The target is a DUF982 domain-containing protein from an unclassified Rhizobium.

Target sequence: MGEVVAVQMKAHWSMPVSITTPQRLIKVVRGPEEAHAALMHAWPDGVHRDRFLSAKRACIAALCGRQTPQYARTMFVYACQEARIPYREGNLPL

Starting nanobody, numbered sequentially along its chain: QVQLQESGGGLVQPGGSLRLSCAASGLTSSFNIISWYRQAPGKERELVATTILGEGETQYADSVKGRFTISRDNAKNTVSLQMNSLKPEDTAVYYCNLAQIRGNYLYLYWGQGTQVTVSS

Predicted starting complex, target first:
Amino acid sequence: MGEVVAVQMKAHWSMPVSITTPQRLIKVVRGPEEAHAALMHAWPDGVHRDRFLSAKRACIAALCGRQTPQYARTMFVYACQEARIPYREGNLPL
Amino acid sequence: QVQLQESGGGLVQPGGSLRLSCAASGLTSSFNIISWYRQAPGKERELVATTILGEGETQYADSVKGRFTISRDNAKNTVSLQMNSLKPEDTAVYYCNLAQIRGNYLYLYWGQGTQVTVSS
């Protein structure tokens, strides 16, 4: 019989990152899970990949409890800069 | 409630192979990541391999790349770790870990572990 030990941690960023996707849609990214989804499904082709890969790894590490959500946020912002994706830190303007 | 059960550990000679399995029960429809960790006596627990259920993305520790393969059987909610070319340094208790997002919170679950011993 195996035993399971659960650890509960807050996963969302206090300050979101809003991005404009290559399809020109605004996406509010609130944490490592949404950031990982954006990297997997909304990233432009043919972009330099070092920051992209680091951001994916940081998001996965945060989702596994090996890294802080804030570190993943920092890496995600760097990936946006690398890909020249327009972004804004904070709430989405109306 | 989530439960994780590891199996497949044992004693093997250097150069041999073992296949570990992690059976997960009590899963919901939330986002799930399964990882294998190992801990040798007197050492810190270290990451071995990670897979995202559904997406198929995998990651490996450098010390096991090319020798270990993580794979999934979605029909049985089972994740396996195929360990080839085993070395004495691979001797450890191997743990399955599940990470889930539910709402704003991350939940981590650990199995009890399975012993792997590589000795001549």
């Amino acid at each position: 019989m195996g035993e399971v030990v659960a650890v509960q941690m807050k996963a969302h960023w206090s300050m979101p990152v809003s991005i404009t996707t290559p399809q020109r849609l605004i996406k509010v990214v609130r944490g490592p899970e949404e950031a990982h989804a954006a990297l997997m499904h909304a990233w432009p082709d043919g972009v330099h990949r070092d920051r992209f890969l680091s951001a994916k790894r940081a998001c996965i590490a945060a989702l596994c409890g090996r890294q802080t959500p804030q570190y993943a946020r920092t890496m995600f912002v760097y990936a946006c800069q690398e890909a020249r994706i327009p972004y804004r830190e904070g709430n989405l303007p109306l | 409630q989530v439960q994780l059960q590891e199996s497949g550990g044992g004693l093997v000679q250097p150069g041999g192979s073992l296949r570990l399995s992690c059976a997960a029960s009590g899963l919901t429809s939330s986002f799930n990541i399964i990882s294998w960790y190992r801990q040798a006596p007197g050492k810190e627990r270290e990451l071995v391999a990670t897979t995202i259920l559904g997406e198929g993305e995998t990651q490996y520790a450098d010390s096991v790349k090319g020798r270990f393969t993580i794979s999934r059987d979605n029909a049985k909610n089972t994740v396996s770790l195929q360990m080839n070319s085993l070395k004495p340094e691979d001797t450890a208790v191997y743990y399955c870990n599940l990470a889930q997002i539910r709402g704003n919170y991350l939940y981590l679950y650990w199995g009890q572990g399975t012993q792997v011993t590589v000795s001549s």

All structures and outcomes described here are computed predictions, untested by experiment.

## Round 1: Y107F, L108G

With Y107F and L108G in the binder's CDR3, predicted binding is far weaker. In the starting design, Tyr107 rests against target Gln8, while Leu108 touches target Met9 and forms a backbone hydrogen bond with Val7. The variant cannot be placed reliably, perhaps because glycine removes a hydrophobic side chain and loosens the paired backbone.

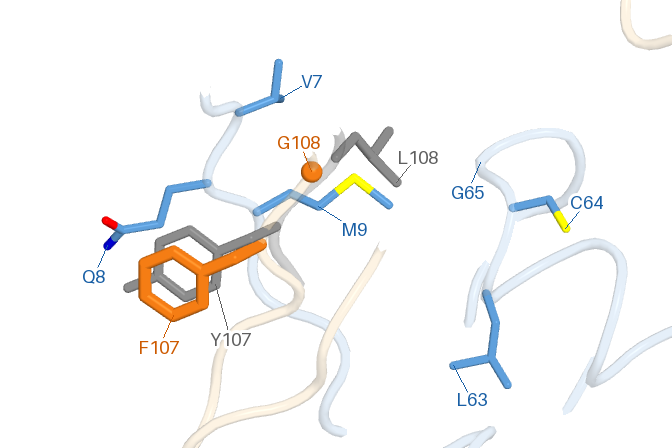
L108G and Y107F near target Val7, Gln8 and Met9, with old side chains gray, new ones orange and target residues blue. Here and below, any dashes link polar atoms that lie close in one sampled model; the text counts only contacts that most of the models share.

## Round 2: E57W, L108D

The calculation strongly disfavors E57W with L108D. The incumbent's Glu57, in CDR2, hydrogen-bonds to target His36 and forms a salt bridge with Lys56. Tryptophan gives up that charge, and aspartate brings one near nonpolar target Met9. Either could explain why no convincing complex emerges.

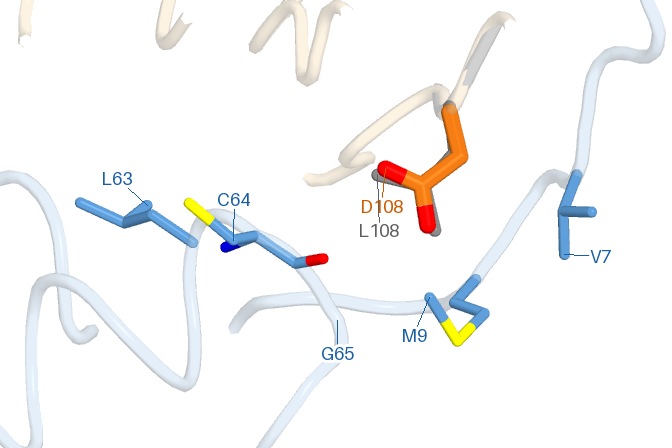
L108D, overlaid on the incumbent's pose, near target Val7 and Met9.

## Round 3: Y105M, Y107P

Y105M and Y107P together give much lower predicted affinity. Both tyrosines lie along a target strand, touching Gln8, and the variant's position is uncertain. Proline restricts the backbone and may disrupt pairing with that strand, though its effect is not isolated.

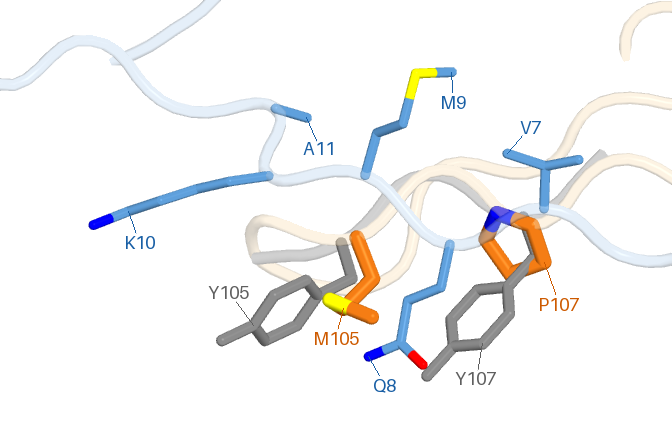
Y105M and Y107P, overlaid on the incumbent's pose, beside target Gln8 and Lys10.

## Round 4: Y107N, Y109H

The pair Y107N and Y109H is predicted to be deleterious. Asn107 loses the tyrosine's hold on target Gln8, and His109 keeps target Val4 but not Ala6. These smaller, polar side chains seem to cover the strand less well.

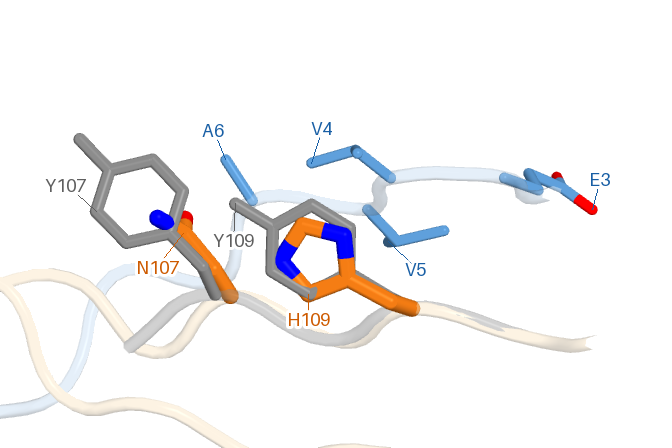
Y109H and Y107N near target Val4 and Ala6, with the incumbent overlaid on the new pose.

## Round 5: A99T, L108I

A99T with L108I makes predicted binding much weaker. The incumbent's Ala99 only grazes target Leu63 and Cys64. Both replacements branch close to the backbone and might fit awkwardly, but there is no dependable structure to confirm this.

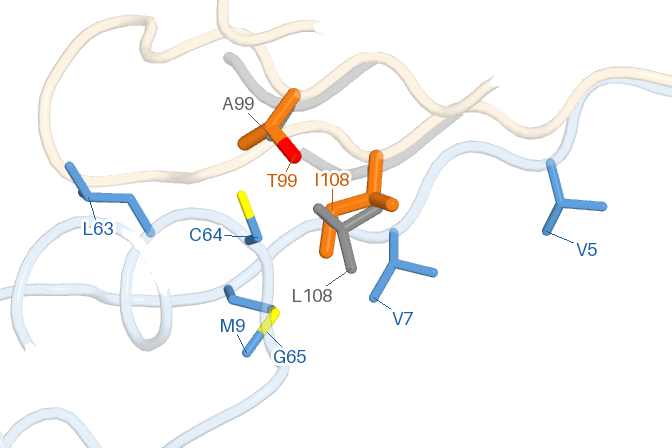
L108I and A99T near target Met9, Leu63 and Cys64.

## Round 6: I101L, G103W, L106E, L108V

Combining I101L, G103W, L106E and L108V is predicted to be highly deleterious. The incumbent's Ile101 and Leu106 both lean on target Leu63, and Leu106 also pairs with the backbone of target Met9. A charge in this greasy spot is one plausible reason the variant finds no settled position.

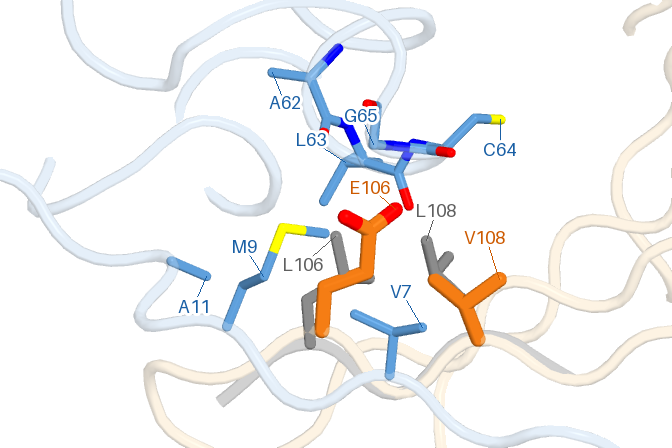
L106E and L108V, overlaid on the incumbent's pose, near target Met9 and Leu63.

## Round 7: F31I, L106W

Predicted affinity is lower with F31I and L106W. In CDR1, Ile31 keeps target Glu33 but loses Leu63. Trp106 reaches target Lys10, Ala62 and Pro69, yet gives up the backbone bond to Met9, suggesting that extra packing does not offset these losses.

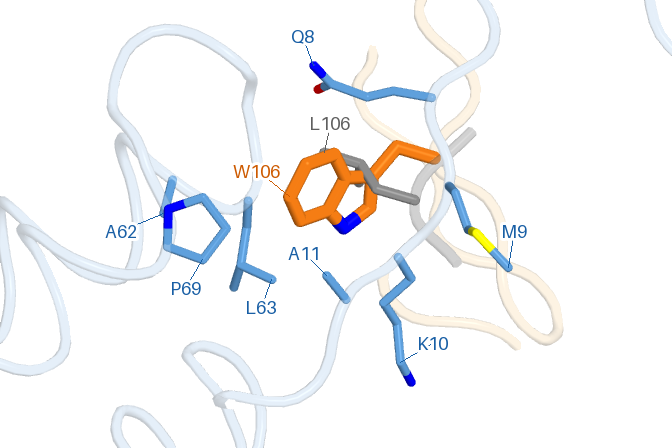
L106W among target Met9, Lys10, Ala62, Leu63 and Pro69.

## Round 8: G103R, L108V

G103R plus L108V is disfavored by the calculation. Arg103 finds no lasting partner. Val108 retains the backbone bond to target Val7 but no longer touches Met9, so valine may be too short here.

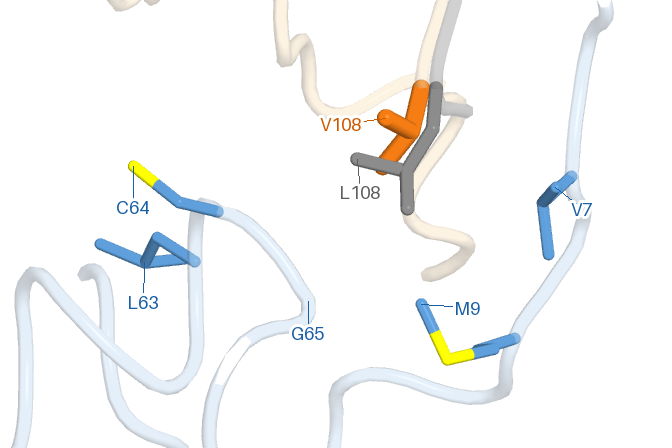
L108V beside target Val7 and Met9.

## Round 9: S35F, E55K, A99N, I101L

After S35F, E55K, A99N and I101L, predicted binding is far weaker. Of the original residues, only Ile101 makes substantial contact, with target Glu33 and Leu63. Added bulk or polarity near target Cys64 could be costly, but the modelled complex is too uncertain to reveal a cause.

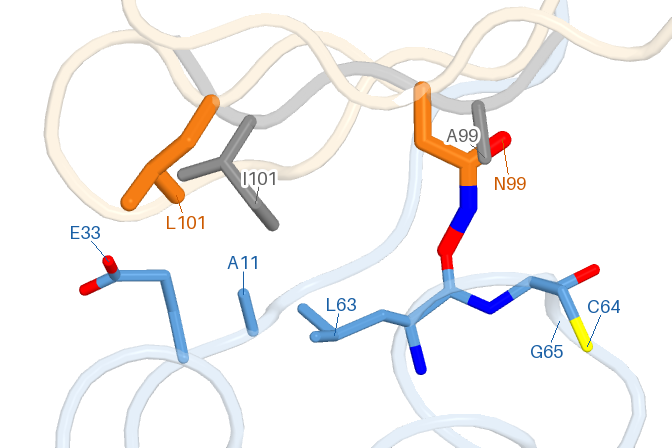
I101L and A99N near target Glu33, Leu63 and Cys64.

## Round 10: G103T, Y105H

G103T and Y105H are predicted to be neutral together. Thr103 makes no consistent contact, while His105 preserves the tyrosine's contacts with target Gln8 and Lys10 and adds Met9. Elsewhere, binder Glu57 slips off target Ile60. The starting design remains the incumbent.

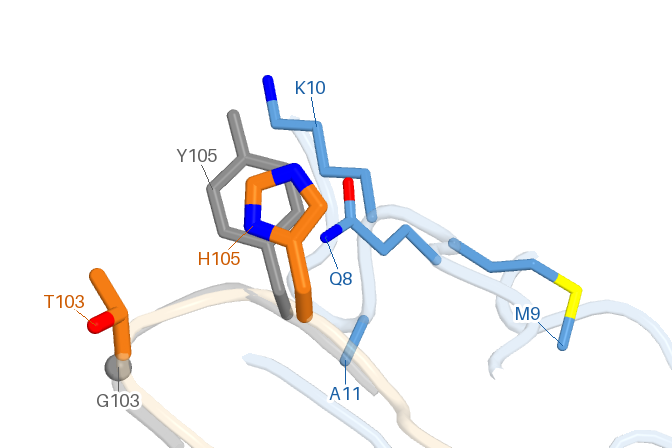
Y105H and G103T along target Gln8, Met9 and Lys10.

## Round 11: F31K, I33V, G103T, L108Y

The set F31K, I33V, G103T and L108Y sharply lowers predicted affinity. The incumbent's Phe31 and Ile33 both cover target Leu63, a job for which charged lysine and shorter valine may be poorly suited. With four changes and no trustworthy pose, none can be singled out.

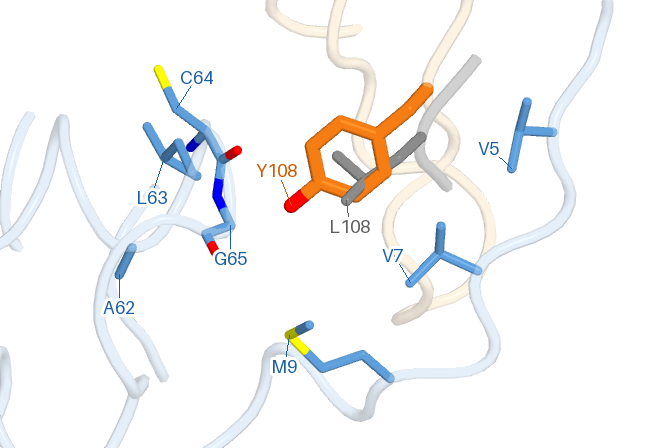
L108Y near target Val7, Met9, Leu63 and Cys64.

## Round 12: F31V, I52V

With F31V and I52V, predicted binding is stronger, and both are carried forward. Val31 loses target Leu63 but adds a backbone hydrogen bond to Glu33, while Val52 still sits against target Ile60. The new bond may help, although the two changes are not tested separately.

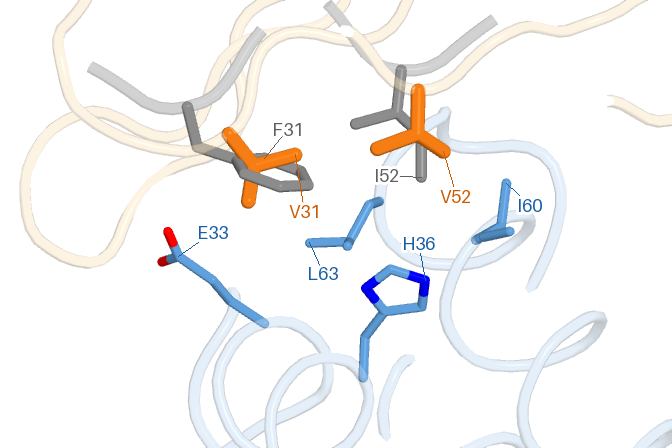
F31V and I52V near target Glu33, Ile60 and Leu63.

## Round 13: E57D, L108Y

E57D with L108Y is favored by the calculation and becomes the incumbent. Asp57 keeps the bonds to target His36 and Lys56 and nestles against Met40. Where Leu108 had come to touch target Val7 and Cys64, Tyr108 pairs with the backbone of target Ala6, contacts Cys64, and hydrogen-bonds to Gln8 and the Leu63 backbone.

CDR3 now pairs one residue earlier along the target strand than at the start: binder Asn104 with target Lys10, and binder Leu106 with target Gln8. L108Y also appears in round 11, so its value probably depends on the accompanying changes.

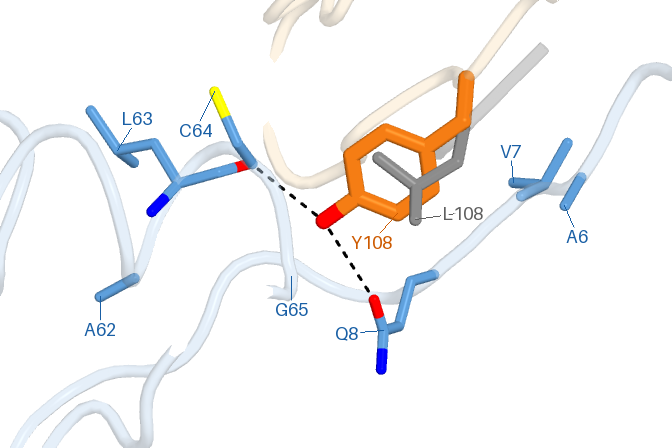
L108Y among target Ala6, Gln8, Leu63 and Cys64.

## Round 14: N104G, L106I

Predicted affinity is far lower with N104G and L106I. Their backbone partners on the target move from Lys10 and Gln8 back to Ala11 and Met9, and binder Ile33 loses target Ile60. The earlier alignment may suit this Tyr108-bearing loop poorly.

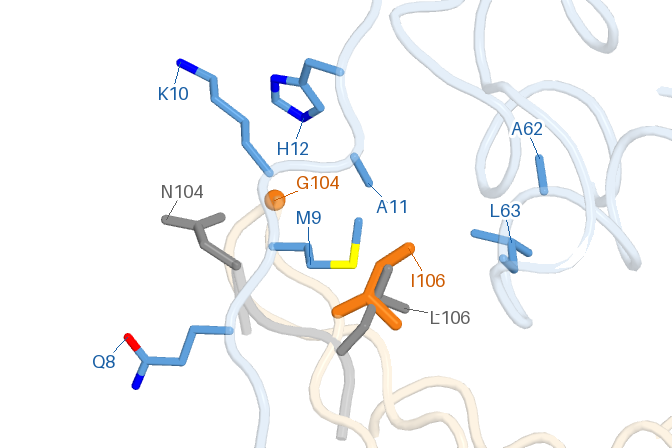
L106I and N104G near target Met9, Ala11 and Leu63.

## Round 15: V31F, E55D, A99V, L106T

Together, V31F, E55D, A99V and L106T are predicted to be beneficial, and all enter the incumbent. Val31 had been left just brushing target Glu33, whereas the restored Phe31 covers Glu33, His36 and Leu63. Asp55 trades a hydrogen bond to target His41 for contact with Met40, and Val99 stays against target Cys64. Thr106 loses target Lys10 but keeps the backbone bond to Gln8. The ring's broader coverage may contribute, though round 12 suggests it is not essential.

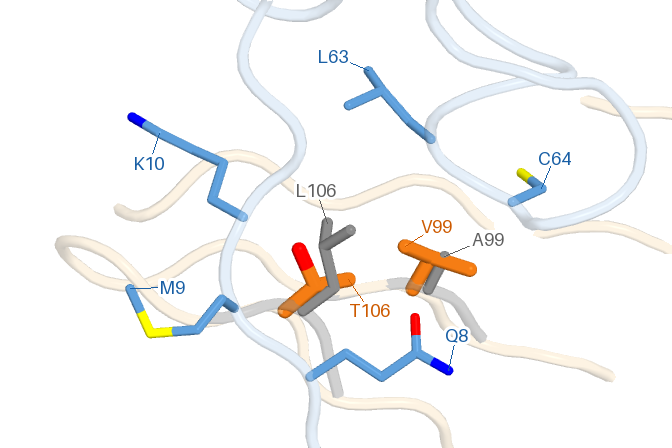
L106T and A99V near target Gln8, Lys10 and Cys64.

## Round 16: I33Q, D57E, V99L, T106V

I33Q, D57E, V99L and T106V leave predicted binding much weaker. The incumbent's Ile33 sits on target Ile60, Leu63 and Cys64, a nonpolar patch that may not suit glutamine, and Leu99 could crowd it. Glu57 is tolerated in earlier designs, making it a less obvious cause, but no reliable complex settles the question.

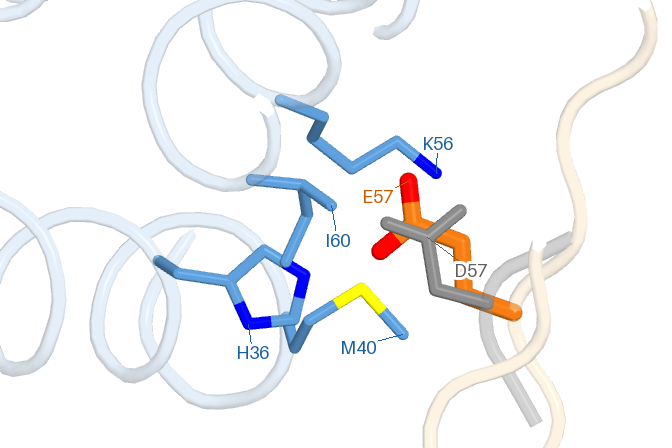
D57E, overlaid on the incumbent's pose, near target His36, Met40 and Lys56.

## What the predictions favor

The best design comes from round 15, with a confidently modelled interface and far stronger predicted binding than the start. It carries I52V, E55D, E57D, A99V, L106T and L108Y.

Final sequence: QVQLQESGGGLVQPGGSLRLSCAASGLTSSFNIISWYRQAPGKERELVATTVLGDGDTQYADSVKGRFTISRDNAKNTVSLQMNSLKPEDTAVYYCNLVQIRGNYTYYYWGQGTQVTVSS

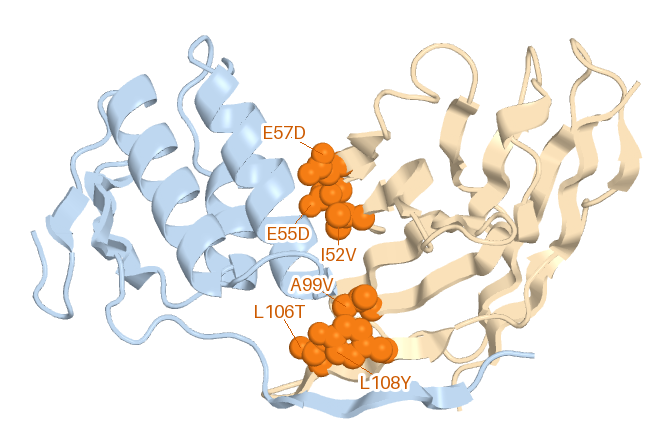
The final complex, with the target pale blue, the binder pale orange and side chains that differ from the start as orange spheres.

The predictions favor a CDR3 that pairs with the target's N-terminal strand through the backbones of binder positions 104, 106 and 108, with aromatic side chains at 105, 107 and 109 covering it. In the final context, binder Tyr108 links that strand to target Leu63 and Cys64.

The target's helical patch of Ile60, Leu63 and Cys64 is best met by nonpolar residues, here binder Phe31, Ile33, Val52, Val99 and Ile101. Around it, an acid at binder position 57 engages target His36 and Lys56, and framework Tyr37 and Leu47 hold target Arg66.

The calculation disfavors binders with glycine, aspartate, valine or isoleucine at 108, proline at 107, glycine at 104, or charged or polar residues at 31, 33 and 99. Each was tried alongside other changes, so these cautions are inferences from combinations.